# Tuning an antibody against a BlaI/MecI/CopY family regulator

The starting design is an antibody Fv that sits, mainly through its heavy-chain loops, on a BlaI/MecI/CopY family transcriptional regulator from a Planctomycetales bacterium. All structures and binding effects here are a model's predictions, not measurements.

Target: MVHGKEYAVEDVSKTEMEIMLVLWEREPTTVREIAQAVYGRHSQSLHATIKSLLERLIRKNFVTCDRTAHVHLFTAAIAKQSFVQAQIDRLAENVFEGNVGSVLLSMVEQIRLSKKDRATIEDILEKIK

Starting design: VH: EVQLQQSGPELVKPGASVKMSCKASGYIFTHYLMHWVKQKPGQGLEWIGYIYASEGVTKYNEKFKGKATLTSDKSSSTAYMELSSLASEDSAVYYCARRKKLRGFAYWGQGTLVTVSA VL: NIMMTQSPSSLAVSAGEKVTMSCKSSQSDSQNPNIKKFLAWYQQKPGQSPKLLIYWVSTRASGVPDRFTGSGSGTDFTLTISSVQAEDLAVYYCHQYIDSYTFGGGTKLEIK

Predicted starting complex, target first:
Amino acid sequence: MVHGKEYAVEDVSKTEMEIMLVLWEREPTTVREIAQAVYGRHSQSLHATIKSLLERLIRKNFVTCDRTAHVHLFTAAIAKQSFVQAQIDRLAENVFEGNVGSVLLSMVEQIRLSKKDRATIEDILEKIK
Amino acid sequence: EVQLQQSGPELVKPGASVKMSCKASGYIFTHYLMHWVKQKPGQGLEWIGYIYASEGVTKYNEKFKGKATLTSDKSSSTAYMELSSLASEDSAVYYCARRKKLRGFAYWGQGTLVTVSA
Amino acid sequence: NIMMTQSPSSLAVSAGEKVTMSCKSSQSDSQNPNIKKFLAWYQQKPGQSPKLLIYWVSTRASGVPDRFTGSGSGTDFTLTISSVQAEDLAVYYCHQYIDSYTFGGGTKLEIK
Repeated sequence: MVHGKEYAVEDVSKTEMEIMLVLWEREPTTVREIAQAVYGRHSQSLHATIKSLLERLIRKNFVTCDRTAHVHLFTAAIAKQSFVQAQIDRLAENVFEGNVGSVLLSMVEQIRLSKKDRATIEDILEKIK
Repeated sequence: EVQLQQSGPELVKPGASVKMSCKASGYIFTHYLMHWVKQKPGQGLEWIGYIYASEGVTKYNEKFKGKATLTSDKSSSTAYMELSSLASEDSAVYYCARRKKLRGFAYWGQGTLVTVSA
Repeated sequence: NIMMTQSPSSLAVSAGEKVTMSCKSSQSDSQNPNIKKFLAWYQQKPGQSPKLLIYWVSTRASGVPDRFTGSGSGTDFTLTISSVQAEDLAVYYCHQYIDSYTFGGGTKLEIK
């Protein structure tokens, strides 16, 4: 790290990201539905694991819970695009001295781009000019 | 495009029950709550409750517990509301509505008019 | 229970005038900073279903003219119409669309 910083948006684990992807597909979800989507099954131990991860995401302000008498319903509290932007900003600040352009350049240089991805990038660059 | 098509108007007697429908199209029915809203003639909007068809979960405004019963049929993408023990206070237009992600109720049915008369 | 209190209950103005209407929540954004921002406004014209105007306190829904402005924080929220048009004849409702789903009582706008 070049310097210490404080982001409004915190990092997430791989499994927390998988949970967020489920939440952005639906509104709302249950723990059972998330377990099925992420692990392909549901069990008492997976229920507890998913619940713990959801509570972490709630503390990070990425998820909210609509508590009913019998079943909790969870909803993403941040739009997918806003979340992605915050993660890019965090990476830029932590690794690239706040330079978002350097993050984008690194992605282009390090990632195998599909034909579709290249077309998308070309379209974006045309719009920026 | 998202569409919510509600059943036609109902003329019913006091003490009877009525069951109305809201057929959803243009989205995956089990991925969203279906909300129900009451509006008496010339009066405001009042939230009744919702059903989450995927899990069969319901939530009711306390005022409507025992009055309204929410159900759904996943195979036909249709939500239902049954009103029991009808009285003159139940004469209203009843809407189904769906929330757009992280936003308000963007999609509304056309309303079902219920008239309770002797 | 969240209560949503709107004022005034009705008002009448001439076309082109500025209109401001108020919505007050029994909960504040300091109690639930990420949740309570889910405040919406609806327009309901005579004989029609409600139409979403504003969500997230101040974000206009698609197709809503920029003369409609939502604002507020804490317990106090405002809908402003900067230059009222004849087609703005409607009742306007505020709505907390998380947890309780409570609507305000409505503000009826009449155009002279």

Numbering runs sequentially along each chain. Heavy-chain residues 30–33 lie along the target's R26–P28 loop. Heavy-chain residues 50–59 reach the helix bearing target R32 and E33 and the strands bearing D66 and L73, while 99–102 meet target W24, E27 and A76–A79. This is our first working design, the one each variant builds on until another beats it.

## 1. Is heavy-chain H31E + L33F + Y52W predicted to gain or lose affinity?

It is predicted to lose heavily, with no reliable pose. Originally, heavy-chain H31 rests on target R26, L33 on P28, and Y52 hydrogen-bonds to R26, E33 and the P28 backbone. Larger rings may crowd P28, though no single mutation can be blamed.

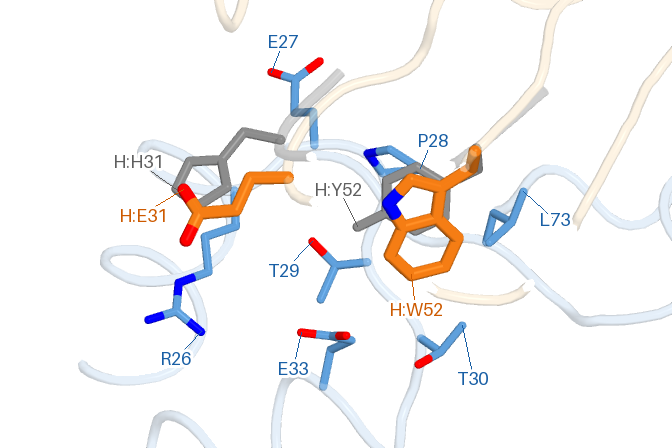
Heavy-chain Y52W + H31E near target R26, P28 and E33, with old side chains gray, new ones orange and target residues blue. The close-ups each come from a single predicted structure, whose polar contacts are dashed; only those that persist from model to model count as bonds in the text.

## 2. What is the expected effect of heavy-chain L33W + R99K + K101R?

Binding is expected to fall sharply, and the model cannot place the antibody confidently. Heavy-chain R99 had a salt bridge with target E27, and K101 a hydrogen bond to the W24 backbone. Both swaps preserve charge but alter geometry, while tryptophan adds bulk beside target P28.

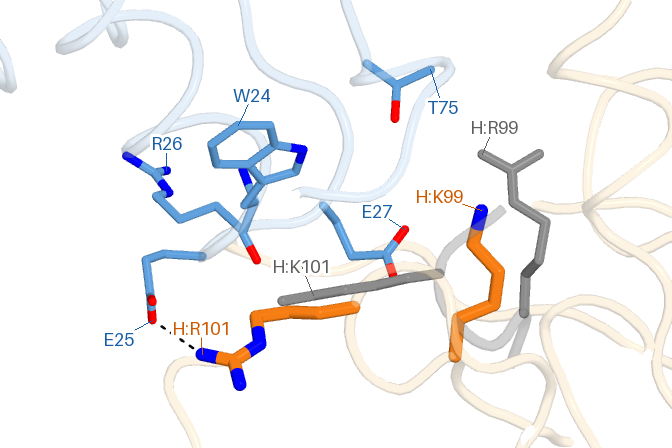
Heavy-chain K101R + R99K near target W24 and E27.

## 3. Should we prioritize heavy-chain L33M + Y52W?

No, predicted binding drops steeply, leaving no dependable pose. Both original residues touch target P28. Methionine stays hydrophobic but loses leucine's branching, and tryptophan lacks the hydroxyl that probably supplies tyrosine's hydrogen bonds.

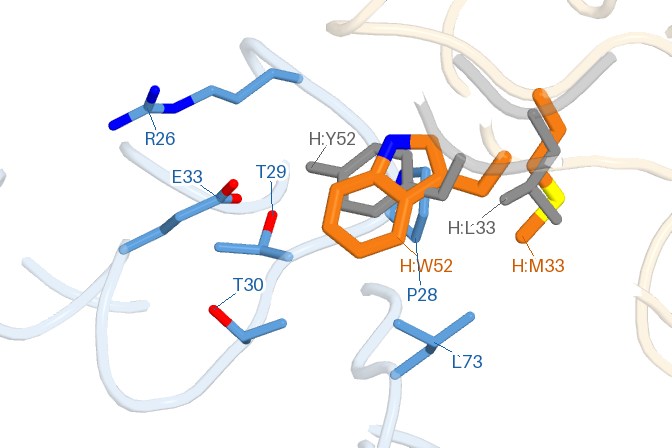
Heavy-chain Y52W + L33M near target P28 and E33.

## 4. Does heavy-chain R99I + L102G + light-chain D99P gain or lose predicted affinity?

It loses predicted affinity. Heavy-chain I99 still touches target E27 but cannot form the salt bridge, and G102 keeps its backbone hydrogen bond while giving up the packing on A76–A79. Light-chain P99 only grazes target T64, and the pose shifts.

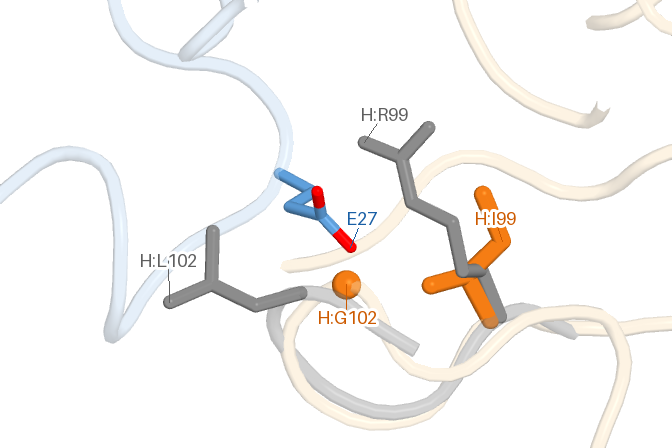
Heavy-chain L102G + R99I near target E27, with the old binder laid onto the new pose.

## 5. How is heavy-chain R99E + light-chain D99S expected to affect binding?

It is expected to weaken binding greatly, and no trustworthy pose emerges. Light-chain D99 had no stable target contact, so the likelier cause is heavy-chain E99, which puts a negative charge where arginine paired with target E27.

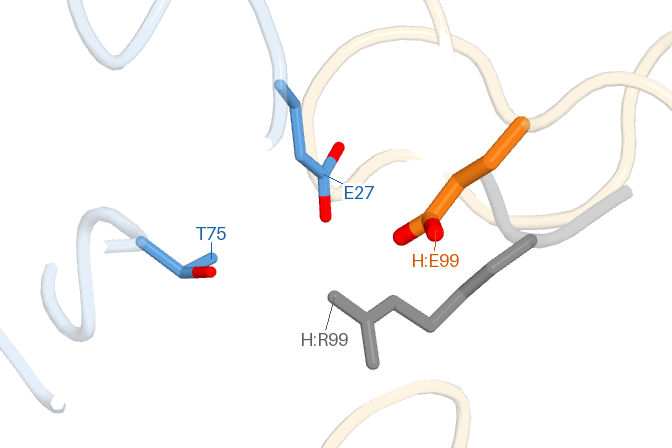
Heavy-chain R99E near target E27 and T75.

## 6. Does heavy-chain Y50H + K59I deserve priority?

No, modelled binding falls. Heavy-chain H50 loses tyrosine's hydrogen bond to target D66 and its packing on L73. Heavy-chain I59 touches target D66, but without lysine's salt bridge.

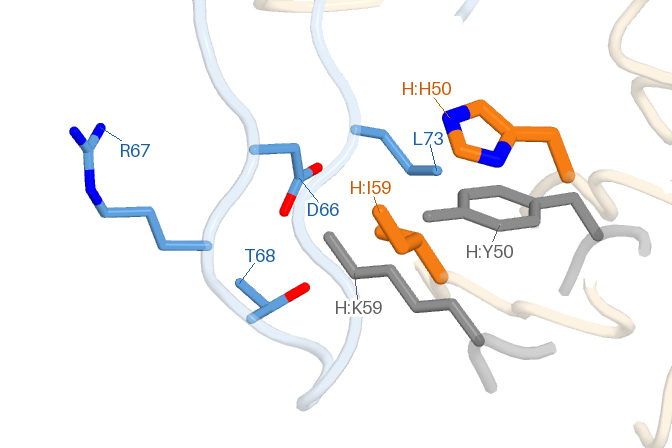
Heavy-chain K59I + Y50H near target D66 and L73.

## 7. Will heavy-chain L33K + S54E + light-chain Y101R raise or lower predicted affinity?

Predicted affinity falls a long way, with no credible pose. Heavy-chain K33 brings charge to a hydrophobic contact with target P28, and E54 puts an acid where serine hydrogen-bonded to target R26 and acidic E33. Either could be costly. Light-chain Y101 had no lasting target contact.

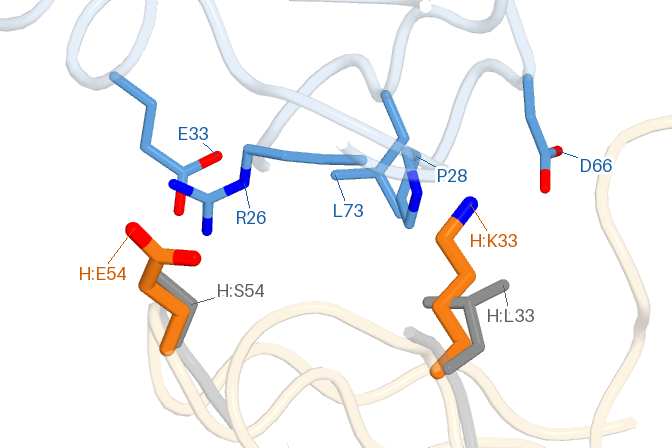
Heavy-chain L33K + S54E near target R26, P28 and E33, with the variant laid onto the earlier design's pose.

## 8. What should we expect from heavy-chain Y52W + K100R?

Expect much weaker binding, with the pose unresolved. Heavy-chain K100 only brushed target E27, so suspicion falls on Y52W, now shared by three variants that fared badly. Tyrosine's fit among target P28, E33 and L73 seems hard to reproduce.

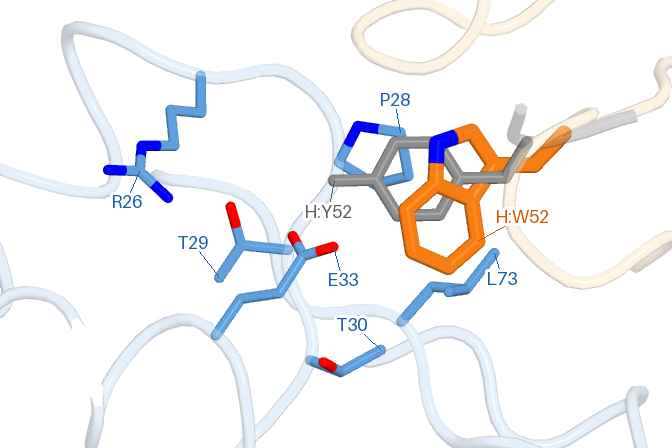
Heavy-chain Y52W near target P28, E33 and L73.

## 9. Should heavy-chain H31Y + Y50F be a priority?

Yes, predicted binding rises, and this becomes the working design. Heavy-chain Y31 keeps histidine's packing on target R26 and backbone bond to E27. Heavy-chain F50 retains target L73 but drops the hydrogen bond to D66, which therefore looks dispensable. The contacts alone do not explain the gain.

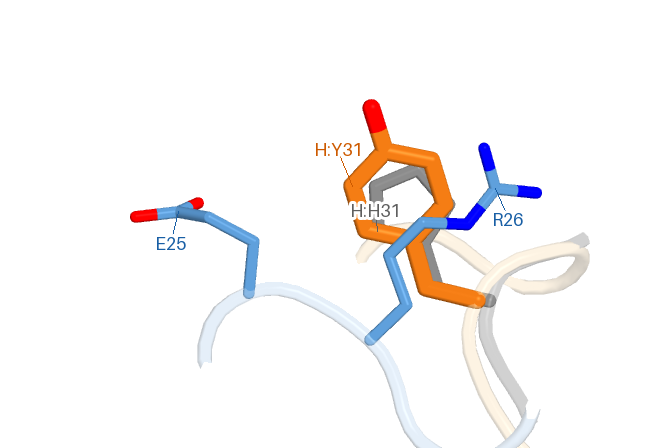
Heavy-chain H31Y near target E25 and R26.

## 10. Is heavy-chain E55D + L102M + light-chain I98Y predicted to gain or lose affinity?

It is predicted to lose a great deal, and its placement is uncertain. Heavy-chain D55 may be too short for glutamate's salt bridge with target R32, and M102 reshapes the contact with A76–A79. Light-chain Y98 adds bulk where isoleucine skimmed target T64.

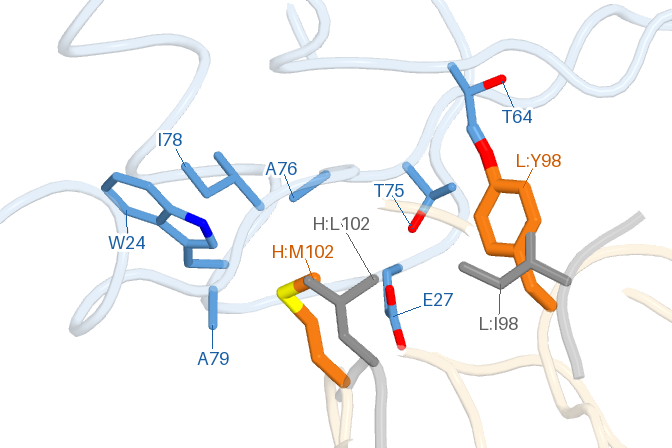
Heavy-chain L102M + light-chain I98Y near target T64, A76, I78 and A79.

## 11. What is the expected effect of heavy-chain Y31F + F50N + L102R?

Binding is expected to diminish severely, with no convincing pose. Heavy-chain F31 keeps a ring for target R26, but N50 and R102 put polar groups where hydrophobic side chains met target L73 and A76–A79, a plausible cause.

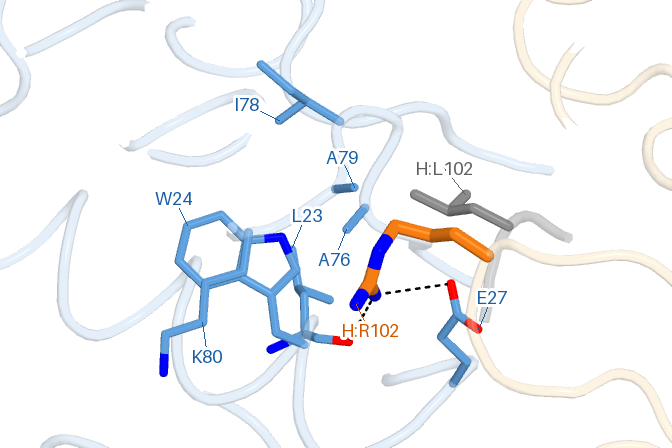
Heavy-chain L102R near target A76, I78 and A79.

## 12. Should we prioritize heavy-chain Y32F + K101Q?

Yes, computed binding improves, and both mutations join the working design. Heavy-chain F32 rests on target E27 as tyrosine did. Heavy-chain Q101 keeps the hydrogen bond to the target's W24 backbone and restores a backbone bond to E27. Neither the hydroxyl nor the charge seems necessary, though credit is shared.

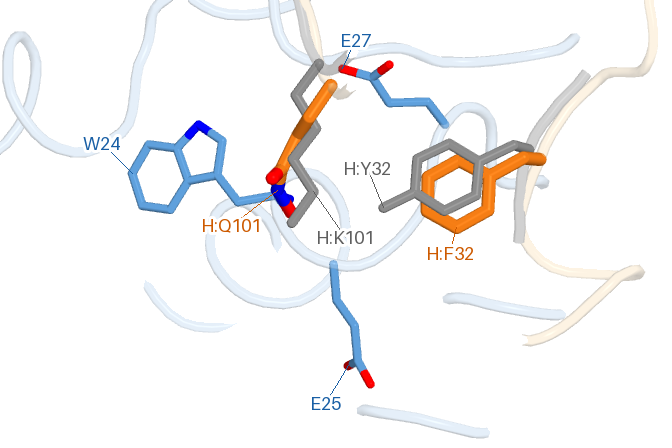
Heavy-chain K101Q + Y32F near target W24 and E27.

## 13. Does heavy-chain L33R + L102P gain or lose predicted affinity?

The predicted loss is large. Both positions give up backbone hydrogen bonds to target E27, as does heavy-chain Q101; proline has no backbone NH to donate. Heavy-chain R33 still touches target P28, while P102 trades A76 and I78 for A79.

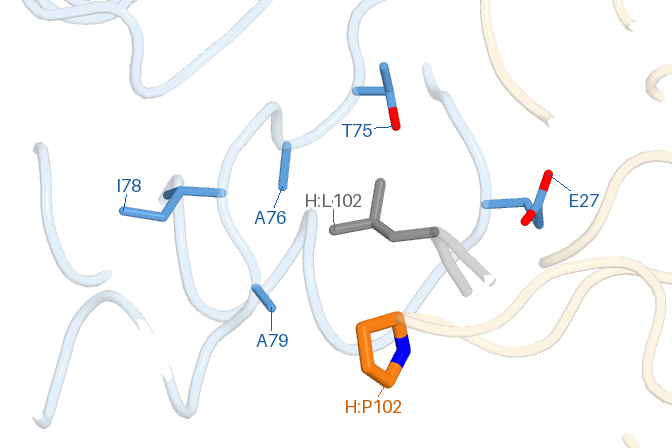
Heavy-chain L102P near target E27, A76, I78 and A79.

## 14. How is heavy-chain E55H + light-chain I35M expected to affect binding?

It is expected to weaken binding. Heavy-chain H55 avoids glutamate's like-charge approach to target E33 but forfeits the R32 salt bridge, apparently a poor trade. Light-chain M35 adds only glancing contacts with target T64 and A77.

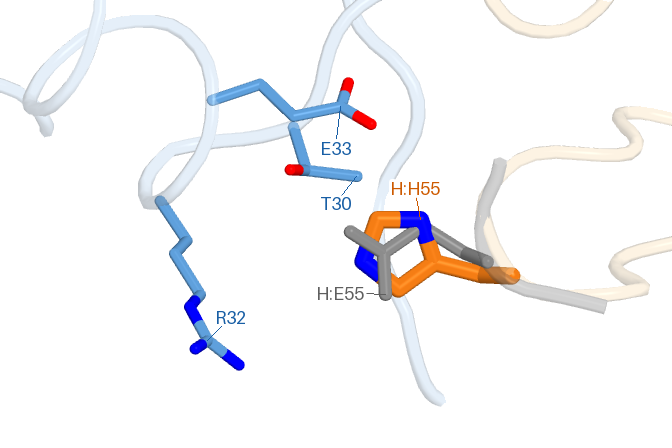
Heavy-chain E55H near target T30, R32 and E33.

## 15. Does heavy-chain L33F + L102F deserve priority?

No, modelled binding falls markedly. Heavy-chain F102 touches more of the target, adding W24 and A79, yet positions 33, 101 and 102 all lose backbone bonds to target E27. Heavy-chain Y52 also leaves target P28 for T29. The extra bulk may disturb the fit around this loop.

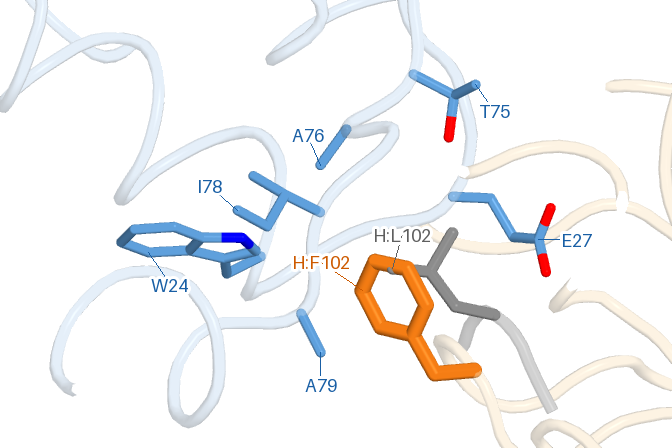
Heavy-chain L102F near target W24, E27, I78 and A79.

## 16. Will heavy-chain Y31H + S54G + light-chain D99L raise or lower predicted affinity?

It lowers predicted affinity. Heavy-chain H31 keeps target R26 but loses the E25 contact and backbone bond to E27, while G54 gives up serine's hydrogen bond to E33. Light-chain L99 gains packing on target T64 and D66, seemingly too little to compensate.

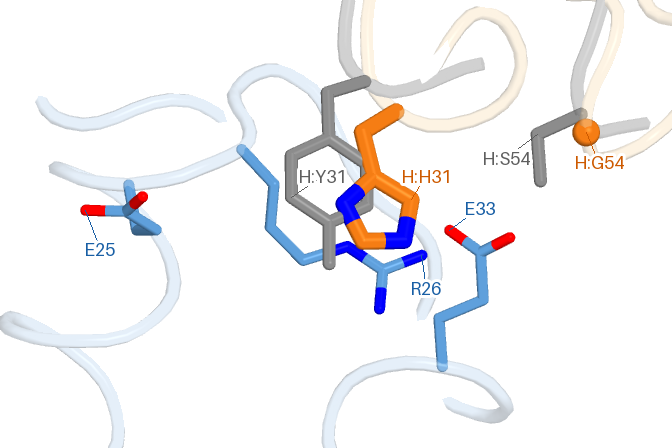
Heavy-chain Y31H + S54G near target E25, R26 and E33.

## 17. What should we expect from heavy-chain Y31R + F50W + light-chain F38L?

Expect stronger binding, so all three mutations are carried forward. Heavy-chain R31 lies against target R26 despite their like charges and keeps the backbone bond to E27. Heavy-chain W50 offers target L73 a larger ring, and F32 now reaches R26. Light-chain L38 loses phenylalanine's contact with target A77. Which mutation helps remains unclear.

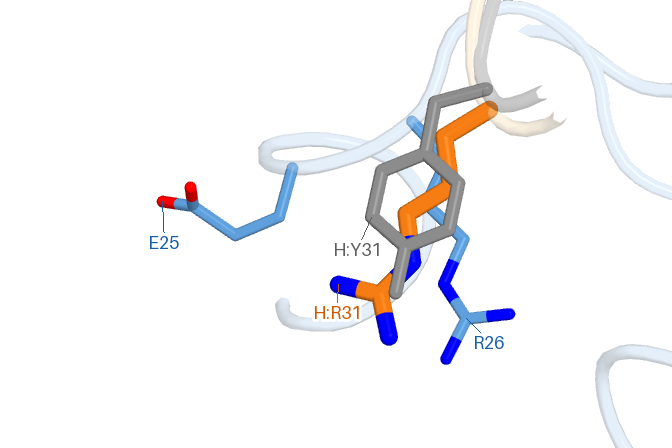
Heavy-chain Y31R near target E25 and R26.

## What this target wants

The best design is variant 17, predicted to bind far better than the start and with a confidently modelled interface. It carries heavy-chain H31R + Y32F + Y50W + K101Q + light-chain F38L.

Final design: VH: EVQLQQSGPELVKPGASVKMSCKASGYIFTRFLMHWVKQKPGQGLEWIGWIYASEGVTKYNEKFKGKATLTSDKSSSTAYMELSSLASEDSAVYYCARRKQLRGFAYWGQGTLVTVSA VL: NIMMTQSPSSLAVSAGEKVTMSCKSSQSDSQNPNIKKLLAWYQQKPGQSPKLLIYWVSTRASGVPDRFTGSGSGTDFTLTISSVQAEDLAVYYCHQYIDSYTFGGGTKLEIK

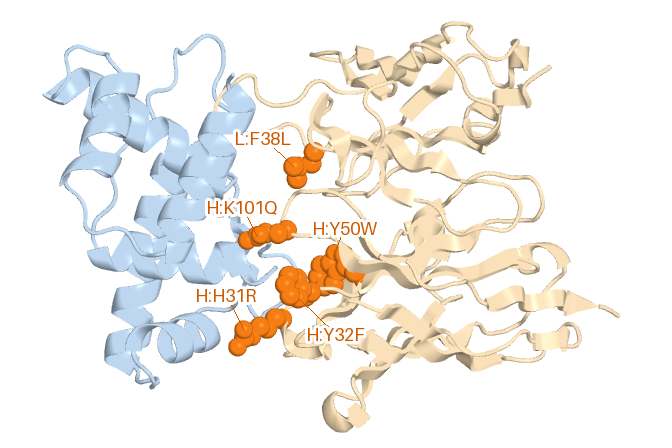
The final complex, with the target pale blue, the binder pale orange and side chains that differ from the start as orange spheres.

The predictions favor a close grip on the target's R26–P28 loop, with backbone hydrogen bonds from heavy-chain 31, 33 and 102 to E27. They favor leucine at heavy-chain 33 and 102, tyrosine at 52, and serine at 54 facing target E33. Heavy-chain R99 and E55 supply salt bridges to target E27 and R32. Every variant altering one of these six side chains fared worse, although always alongside other mutations.

There is more freedom elsewhere on the heavy chain. Improved designs have tyrosine or arginine at 31, phenylalanine at 32, glutamine at 101, and a large hydrophobic ring at 50 against target L73. Light-chain residues 32–35 and W56 add contacts around target Y7, V9, I78 and A79.

The predictions argue against bulk or charge at heavy-chain 33 and 102, tryptophan at 52, small polar residues at 50, and sacrificing either salt bridge.